The site on this target, a ribosomal-protein-alanine acetyltransferase from Methanosarcinaceae, poses a mixed chemical problem. Aromatic and aliphatic side chains on its strands and a helix lie beside a histidine, charged groups and loops with exposed backbone. A binder has to cover the greasy parts without leaving polar groups stranded away from water. All the structures and binding outcomes here are computed, and none has been measured.

Target sequence: MIRKAKFSDLKEILEIERMSFPNPWPEGIFYSFTGHPGFVVYQTEKNITGYLIIFVVNSYAHLANIAVHPHHRRQGIGSVLIRWSIEYAARRGLKAIFLEVRENSTQVQEFYRRYGFSVRGRIRNYYPDDNALVMERKVNNK

Starting binder, a nanobody of 113 residues: EVQLVESGGGVVQPGGSLRLSCVASRILVSMVTMAWYRQTPGNQRDWLATIKKFGETRYADSVKGRFTVSRDNAKNTVYLQMNSLRPEDTALYYCRDELLGYWGQGTLVTVSS

Structure prediction before any mutation:
Amino acid sequence: MIRKAKFSDLKEILEIERMSFPNPWPEGIFYSFTGHPGFVVYQTEKNITGYLIIFVVNSYAHLANIAVHPHHRRQGIGSVLIRWSIEYAARRGLKAIFLEVRENSTQVQEFYRRYGFSVRGRIRNYYPDDNALVMERKVNNK
Amino acid sequence: EVQLVESGGGVVQPGGSLRLSCVASRILVSMVTMAWYRQTPGNQRDWLATIKKFGETRYADSVKGRFTVSRDNAKNTVYLQMNSLRPEDTALYYCRDELLGYWGQGTLVTVSS
Repeated sequence: MIRKAKFSDLKEILEIERMSFPNPWPEGIFYSFTGHPGFVVYQTEKNITGYLIIFVVNSYAHLANIAVHPHHRRQGIGSVLIRWSIEYAARRGLKAIFLEVRENSTQVQEFYRRYGFSVRGRIRNYYPDDNALVMERKVNNK
Repeated sequence: EVQLVESGGGVVQPGGSLRLSCVASRILVSMVTMAWYRQTPGNQRDWLATIKKFGETRYADSVKGRFTVSRDNAKNTVYLQMNSLRPEDTALYYCRDELLGYWGQGTLVTVSS
């Protein structure tokens, strides 16, 4: 079940963040997004097993963070989260969703391609040891 | 839609300093990755420095230690502090929104003795 993140979720969210990324976002950023309509969790029973942060930038959505608990991957949670982000953008009449992904992370790029994202640009040295690709998915909301 | 306006360019002697400003409209500089580039005649735009939405910065080797990128979220402005300027730093300087790909029109920096 997808729902808005609340302060009581943050311990589990931060645990997933630290397990998922070598350079996790600062804790205070998650606190600052709590209550934002684009900060949502995937809840399985009583556990948080995934989350995302998406917000509006002009006429576009920026999917800025998304993660699935390492022990719950390959259960379709990532697919549910990405589809929810598309619905978020469509409900708001936004033109597209943008995200950054490591240039060297081919498997993650393939995941996004399966959901209609394509490379639009590149940011040199975005990560300490890698560039980012900027990927875009158009939102068909007619 | 998005508008980026650079200013602060001018003529300066070698070893001098300048601070460039990039004022953004219709985009929040705190919510996107912003970058500085420069271009000399007949060449592609060269990446110089990046500031990410949470404040992390990156620099090209050619300017590391001499240039500093920063921002003021209340003024919706990104800065490039340029110190120890050299004649080869003479260029048209641009800011860019790296998420949506908008460019400013540029500000000219001339370093000459």

Residues are numbered sequentially along each chain, not by an antibody scheme. In the starting model, the binder's CDR1 lies against target Phe55, Val57, Asn58 and Tyr126. CDR2 reaches target Trp25, Ile29, Phe33 and Phe55, and joins framework Trp47 in holding the target loop from Arg124 to Pro128. CDR3 rests on target Val57, Tyr60, His62, Phe98 and Ile123. Each variant is built on and compared with the parent, the best design up to that point.

## Variant 1: position 53

Carrying Lys53 to Val in CDR2, the binder is predicted to outperform the parent. The lysine lies against target Trp25 and Phe55, whereas the shorter valine only grazes target His62. Elsewhere, binder Met31 picks up a contact with target Val57.

Position 53 itself touches less of the target, so the benefit may come from taking a positive charge out of a largely nonpolar spot, or from letting CDR1 settle closer. The swap is carried forward.

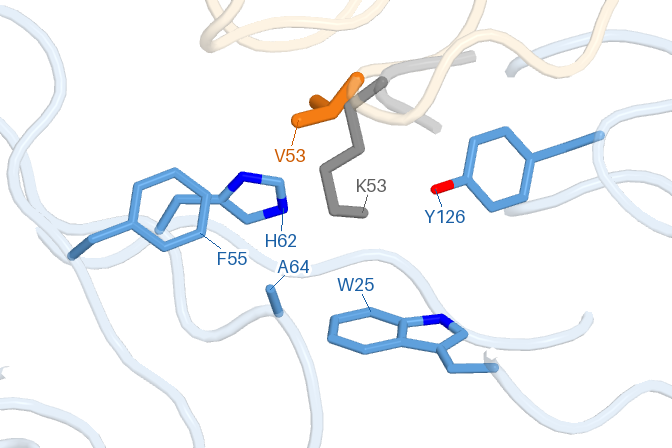
Lys53 to Val near target Trp25, Phe55 and His62, with the old side chain in gray, the new one in orange and target residues in blue. Only one of the repeated predictions is pictured each time, with dashes for its possible hydrogen bonds; the text counts only contacts that most of the models share.

## Variant 2: position 33

The computed binding call for Thr33 to Ser in CDR1 is essentially no change. Threonine rests against target Tyr126, and serine, which keeps the hydroxyl but lacks the methyl group, only brushes it. That methyl contact seems to contribute little. The parent keeps Thr33.

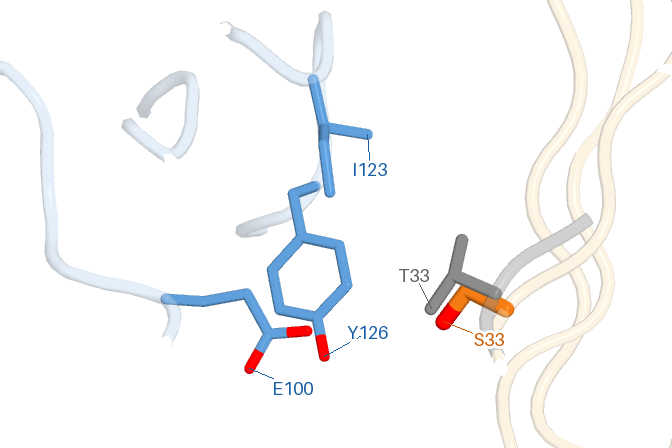
Thr33 to Ser, with target Glu100, Ile123 and Tyr126.

## Variant 3: position 100

With Leu100 to Met in CDR3, predicted binding is looser than the parent's. Leucine sits against the rings of target Tyr60 and Phe98. Methionine keeps both and also reaches target Val57, so the contacts alone do not explain the loss. A flexible, unbranched chain may pay more to be held still, or fit the rings less snugly. Leu100 stays.

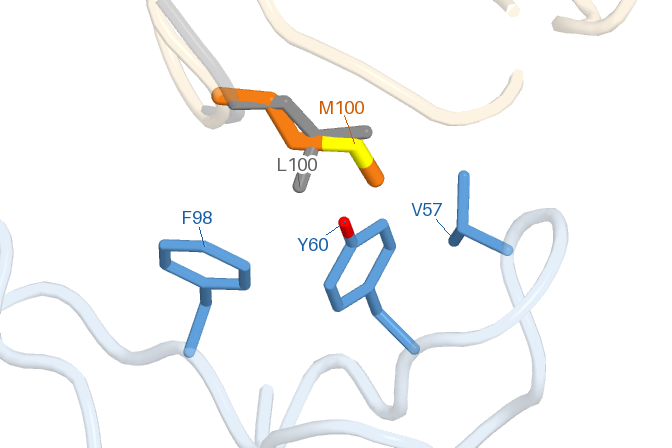
Leu100 to Met among target Val57, Tyr60 and Phe98.

## Variant 4: position 100

Assessed with Leu100 to Asp, the binder is expected to underperform the parent by a wide margin. The leucine's packing on target Tyr60 and Phe98 disappears, leaving aspartate in glancing contact with target Tyr60 and Arg120. Binder Arg58 gains a hydrogen bond to the backbone of target Pro128, without rescuing the design.

Aspartate branches much as leucine does, but its carboxylate is costly to strip of water and offers the rings little nonpolar surface. That probably accounts for the size of the drop, and the swap is discarded.

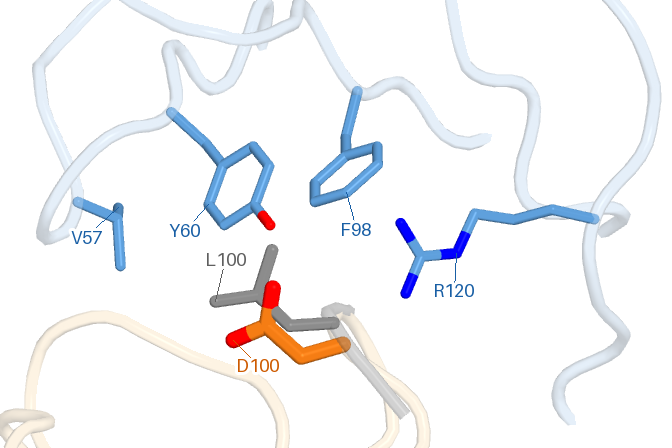
Leu100 to Asp, with target Val57, Tyr60, Phe98 and Arg120.

## Variant 5: position 96

This variant carries Arg96 to Trp in CDR3 and is predicted to fall short of the parent. Arginine only skims target Arg122, while tryptophan settles against target Ile123.

The rest of the interface shifts, however. Binder Ile27 loses target Val57, binder Leu99 loses target His62, and binder Leu100 loses target Phe98. Binder Glu98 now meets target Phe98 but also presses against target Glu100, putting two negative charges together. The lost packing and the repulsion plausibly outweigh what the indole ring adds. Arg96 is retained.

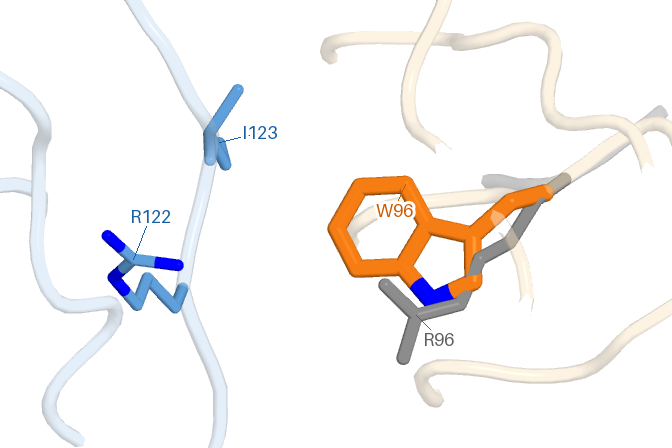
Arg96 to Trp beside target Arg122 and Ile123.

## Variant 6: positions 31, 33 and 53

For Met31 to Leu, Thr33 to Ala and Val53 to Asn together, the predicted call is a gain. Leucine keeps the methionine's packing on target Phe55 and Val57, and its backbone now forms a hydrogen bond with target His62. Alanine rests on target Tyr126, as threonine does. Where valine grazes only target His62, asparagine lightly touches target Phe55, His62 and Tyr126. Binder Val32 also comes into contact with target Val57.

The pattern suggests a better seated CDR1, though no single swap can take the credit. All three pass into the new parent.

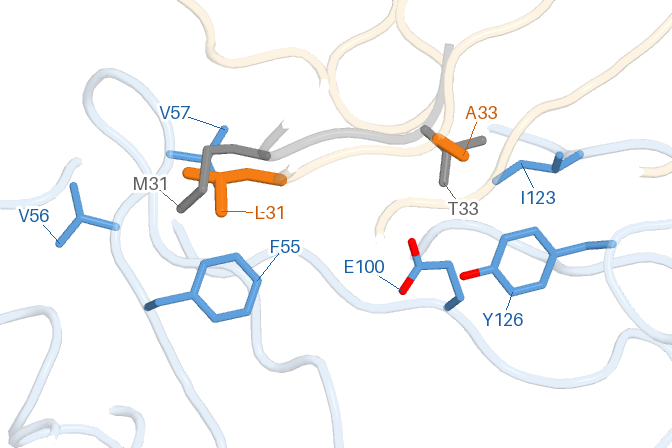
Met31 to Leu and Thr33 to Ala, with target Phe55, Val57, Ile123 and Tyr126.

## Variant 7: position 99

Leu99 to His in CDR3 gives a binder likely to be looser than the parent, according to the prediction. In this parent, leucine lies against target His62 and Phe98. Histidine keeps those partners, adds target Glu100 and Ile123, and forms a hydrogen bond with that glutamate. Meanwhile binder Val32 loses target Val57.

A hydrogen bond at an interface replaces bonds to water, so it may not repay the burial of a polar ring. Leucine's shape may also suit the space better. The parent keeps Leu99.

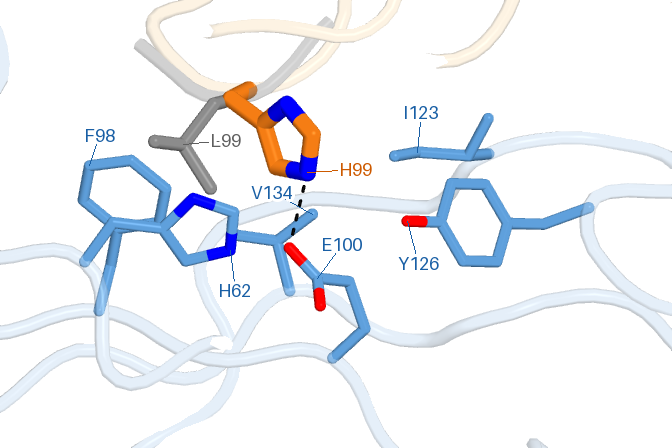
Leu99 to His among target His62, Phe98, Glu100 and Ile123.

## Variant 8: position 96

With Arg96 to Ile, the binder is modelled as underperforming the parent. The arginine's faint contact with target Arg122 goes, and isoleucine finds no consistent partner on the target.

So small a change in contacts does not explain the result. Since both tryptophan and isoleucine fare worse, Arg96 may act indirectly, perhaps by supporting the shape of CDR3 or balancing nearby negative charge. It stays in place.

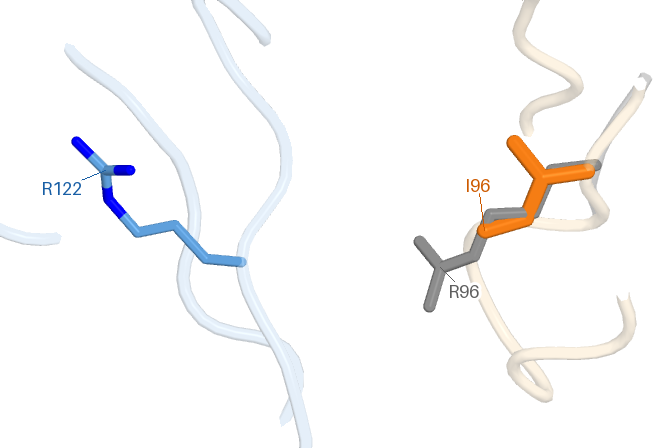
Arg96 to Ile near target Arg122.

## Variant 9: position 31

A binder carrying Leu31 to Val in CDR1 is expected to bind less well than the parent. Valine still meets target Phe55 and Val57, but the backbone hydrogen bond to target His62 is gone.

Valine is shorter and branches right next to the backbone, so it may need a slightly different loop position to reach the same surface. A side-chain swap can thus cost a main-chain bond. Leu31 is kept.

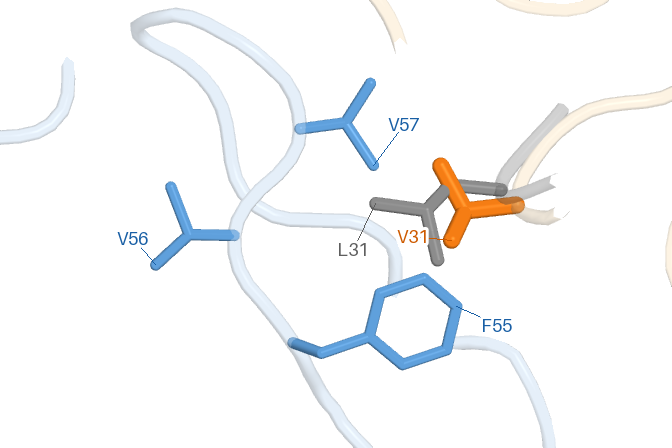
Leu31 to Val against target Phe55, Val56 and Val57.

## Variant 10: positions 54, 58 and 98

The computed call for Phe54 to Leu, Arg58 to Lys and Glu98 to Val is a large loss. In the parent, binder Phe54 nestles against target Trp25, Ile29 and Phe33. Binder Arg58 lies along target Asn125 and Pro128, with a hydrogen bond to the Asn125 backbone, and binder Glu98 touches target Ile123.

The variant has no reliably predicted binding arrangement, so its contacts cannot be read. The CDR2 swaps look conservative, yet they remove an aromatic face and a flat guanidinium group while CDR3 changes too. The blame cannot be divided, and none of the swaps is kept.

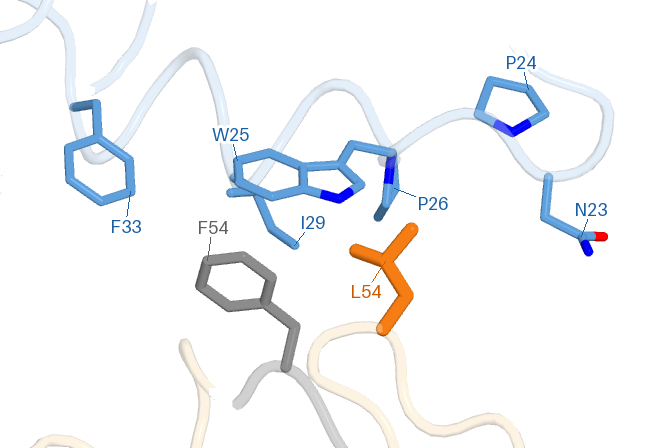
Phe54 to Leu, with target Trp25, Ile29 and Phe33.

## Variant 11: position 99

Leu99 to Met leaves the binder with a looser predicted hold than the parent. Methionine preserves the leucine's contacts with target His62 and Phe98 and extends to target Val57, so no lost contact explains the outcome.

Histidine and methionine both touch more of the target here, and both fare worse. Leucine's compact, branched shape seems to matter more than reach, and it remains in the parent.

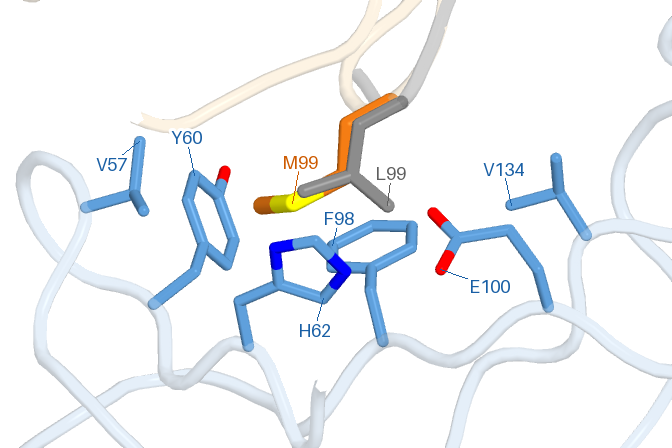
Leu99 to Met among target Val57, His62 and Phe98.

## Variant 12: positions 31, 58 and 99

Assessed with Leu31 to Val, Arg58 to Met and Leu99 to Thr, the binder is predicted to fall far below the parent. The swaps affect the parent's hold on target Phe55, Val57 and His62 through CDR1, on Asn125 and Pro128 through CDR2, and on His62 and Phe98 through CDR3. The model cannot place this variant on the target with confidence.

Val31 is already unfavorable alone. Methionine cannot donate arginine's side-chain hydrogen bonds, and threonine is smaller and more polar than leucine, but their shares of the loss are unknown. The parent is unchanged.

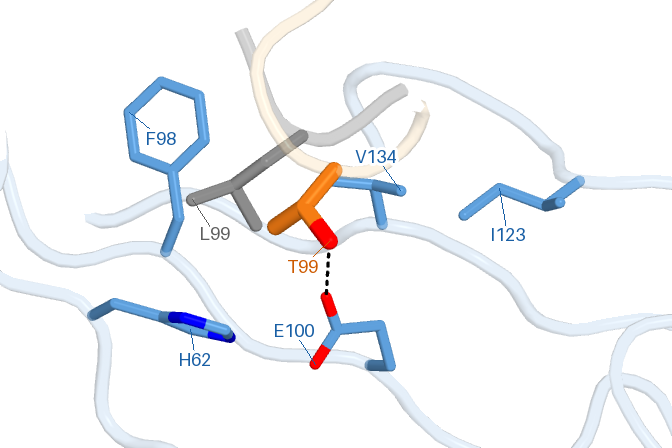
Leu99 to Thr, with target His62, Phe98 and Glu100.

## Variant 13: positions 31, 58 and 100

Carrying Leu31 to Gly, Arg58 to Trp and Leu100 to Ile, the binder is expected to bind much more weakly than the parent. Glycine keeps the backbone hydrogen bond to target His62 but gives up the packing on target Phe55 and Val57. Tryptophan still lies against target Asn125 and bonds to its backbone, while losing target Pro128. Isoleucine meets target Tyr60 and Phe98 as leucine does, and binder Leu99 gains target Glu100.

These hydrogen bonds are evidently not enough. The missing side chain at position 31 is a plausible cause, though this variant does not isolate it. All three swaps are dropped.

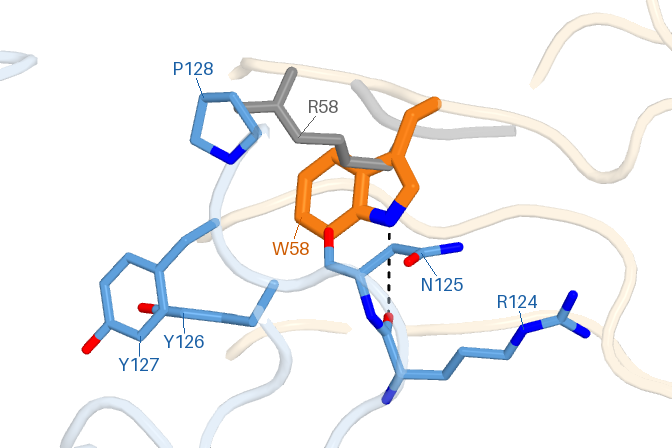
Arg58 to Trp along the target loop from Arg124 to Pro128.

## Variant 14: position 53

The predicted binding call for Asn53 to Met is a gain. Asparagine makes only light contact with target Phe55, His62 and Tyr126, whereas methionine packs against the Phe55 ring.

Lysine also reaches that ring, but brings a charge with it. Methionine offers similar length without one, which fits the idea that this spot prefers a nonpolar side chain. This variant becomes the parent.

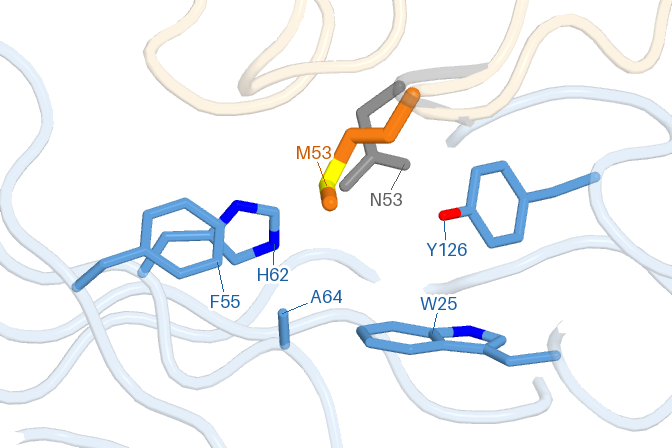
Asn53 to Met near target Trp25, Phe55, His62 and Tyr126.

## Variant 15: position 59

With Tyr59 to Ala in CDR2, predicted binding is about on par with the parent. Tyrosine only brushes target Asn125, and alanine has no lasting contact with the target. The ring appears to lie outside the working interface, so removing it changes little. The parent keeps Tyr59.

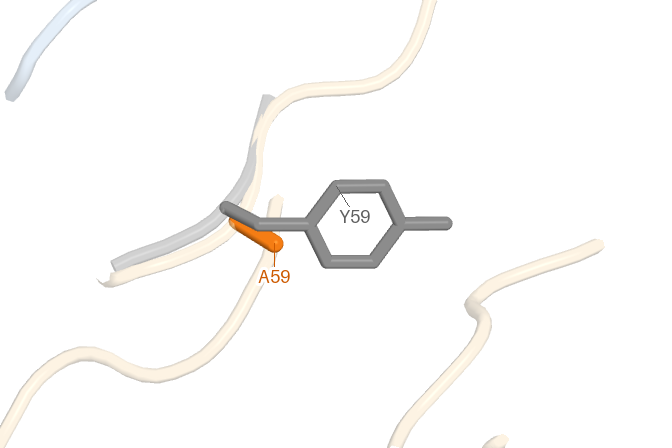
Tyr59 to Ala, with no target residue close enough to be drawn.

## The resulting design

The best design overall is variant 14, which differs from the start by Met31 to Leu, Thr33 to Ala and Lys53 to Met. It is predicted to bind far better than the starting nanobody, and its interface is modelled with confidence.

Final sequence: EVQLVESGGGVVQPGGSLRLSCVASRILVSLVAMAWYRQTPGNQRDWLATIKMFGETRYADSVKGRFTVSRDNAKNTVYLQMNSLRPEDTALYYCRDELLGYWGQGTLVTVSS

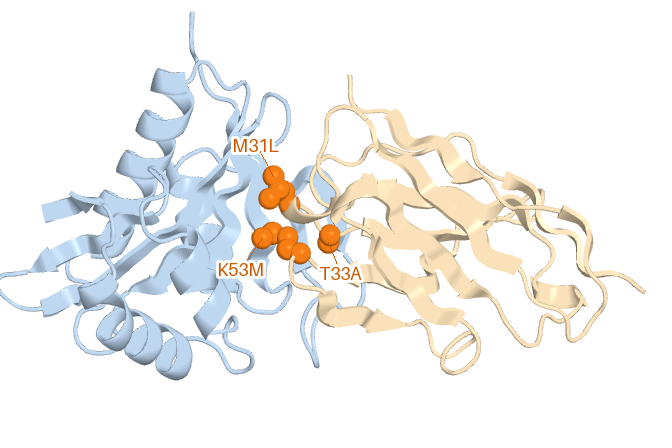
The whole final complex, with the target in pale blue, the binder in pale orange and the side chains that differ from the start as orange spheres.

## What this target wants

The predictions favor well-fitted nonpolar side chains over the target's strands. Binder Leu31 covers target Phe55 and Val57 while its backbone bonds to target His62, with binder Ile27 and Val32 also on Val57. Binder position 53 does best with uncharged methionine against target Phe55. In CDR3, leucine is preferred over everything tried at both position 99, on target His62 and Phe98, and position 100, on target Tyr60 and Phe98. A small residue suffices at binder position 33, beside target Tyr126, and position 59 tolerates losing its ring.

Around this core, binder Phe54 rests on target Trp25 and Ile29, and binder Glu98 on target Ile123. Binder Lys52 and Arg58 bond to the backbone of target Tyr126 and Asn125 respectively, with binder Trp47 against the same loop, while binder Val2 and the Arg26 backbone meet target Asn58. Phe54, Arg58 and Glu98 are changed only in combinations, all with large predicted losses, so keeping them is prudent although their individual worth is unknown.

The predictions argue against lysine at binder position 53, aspartate at 100, shortening Leu31, and nonpolar replacements for Arg96, however little it touches. They also warn against judging a swap by added contacts, since at positions 96, 99 and 100 side chains that reach more of the target give weaker predicted binding.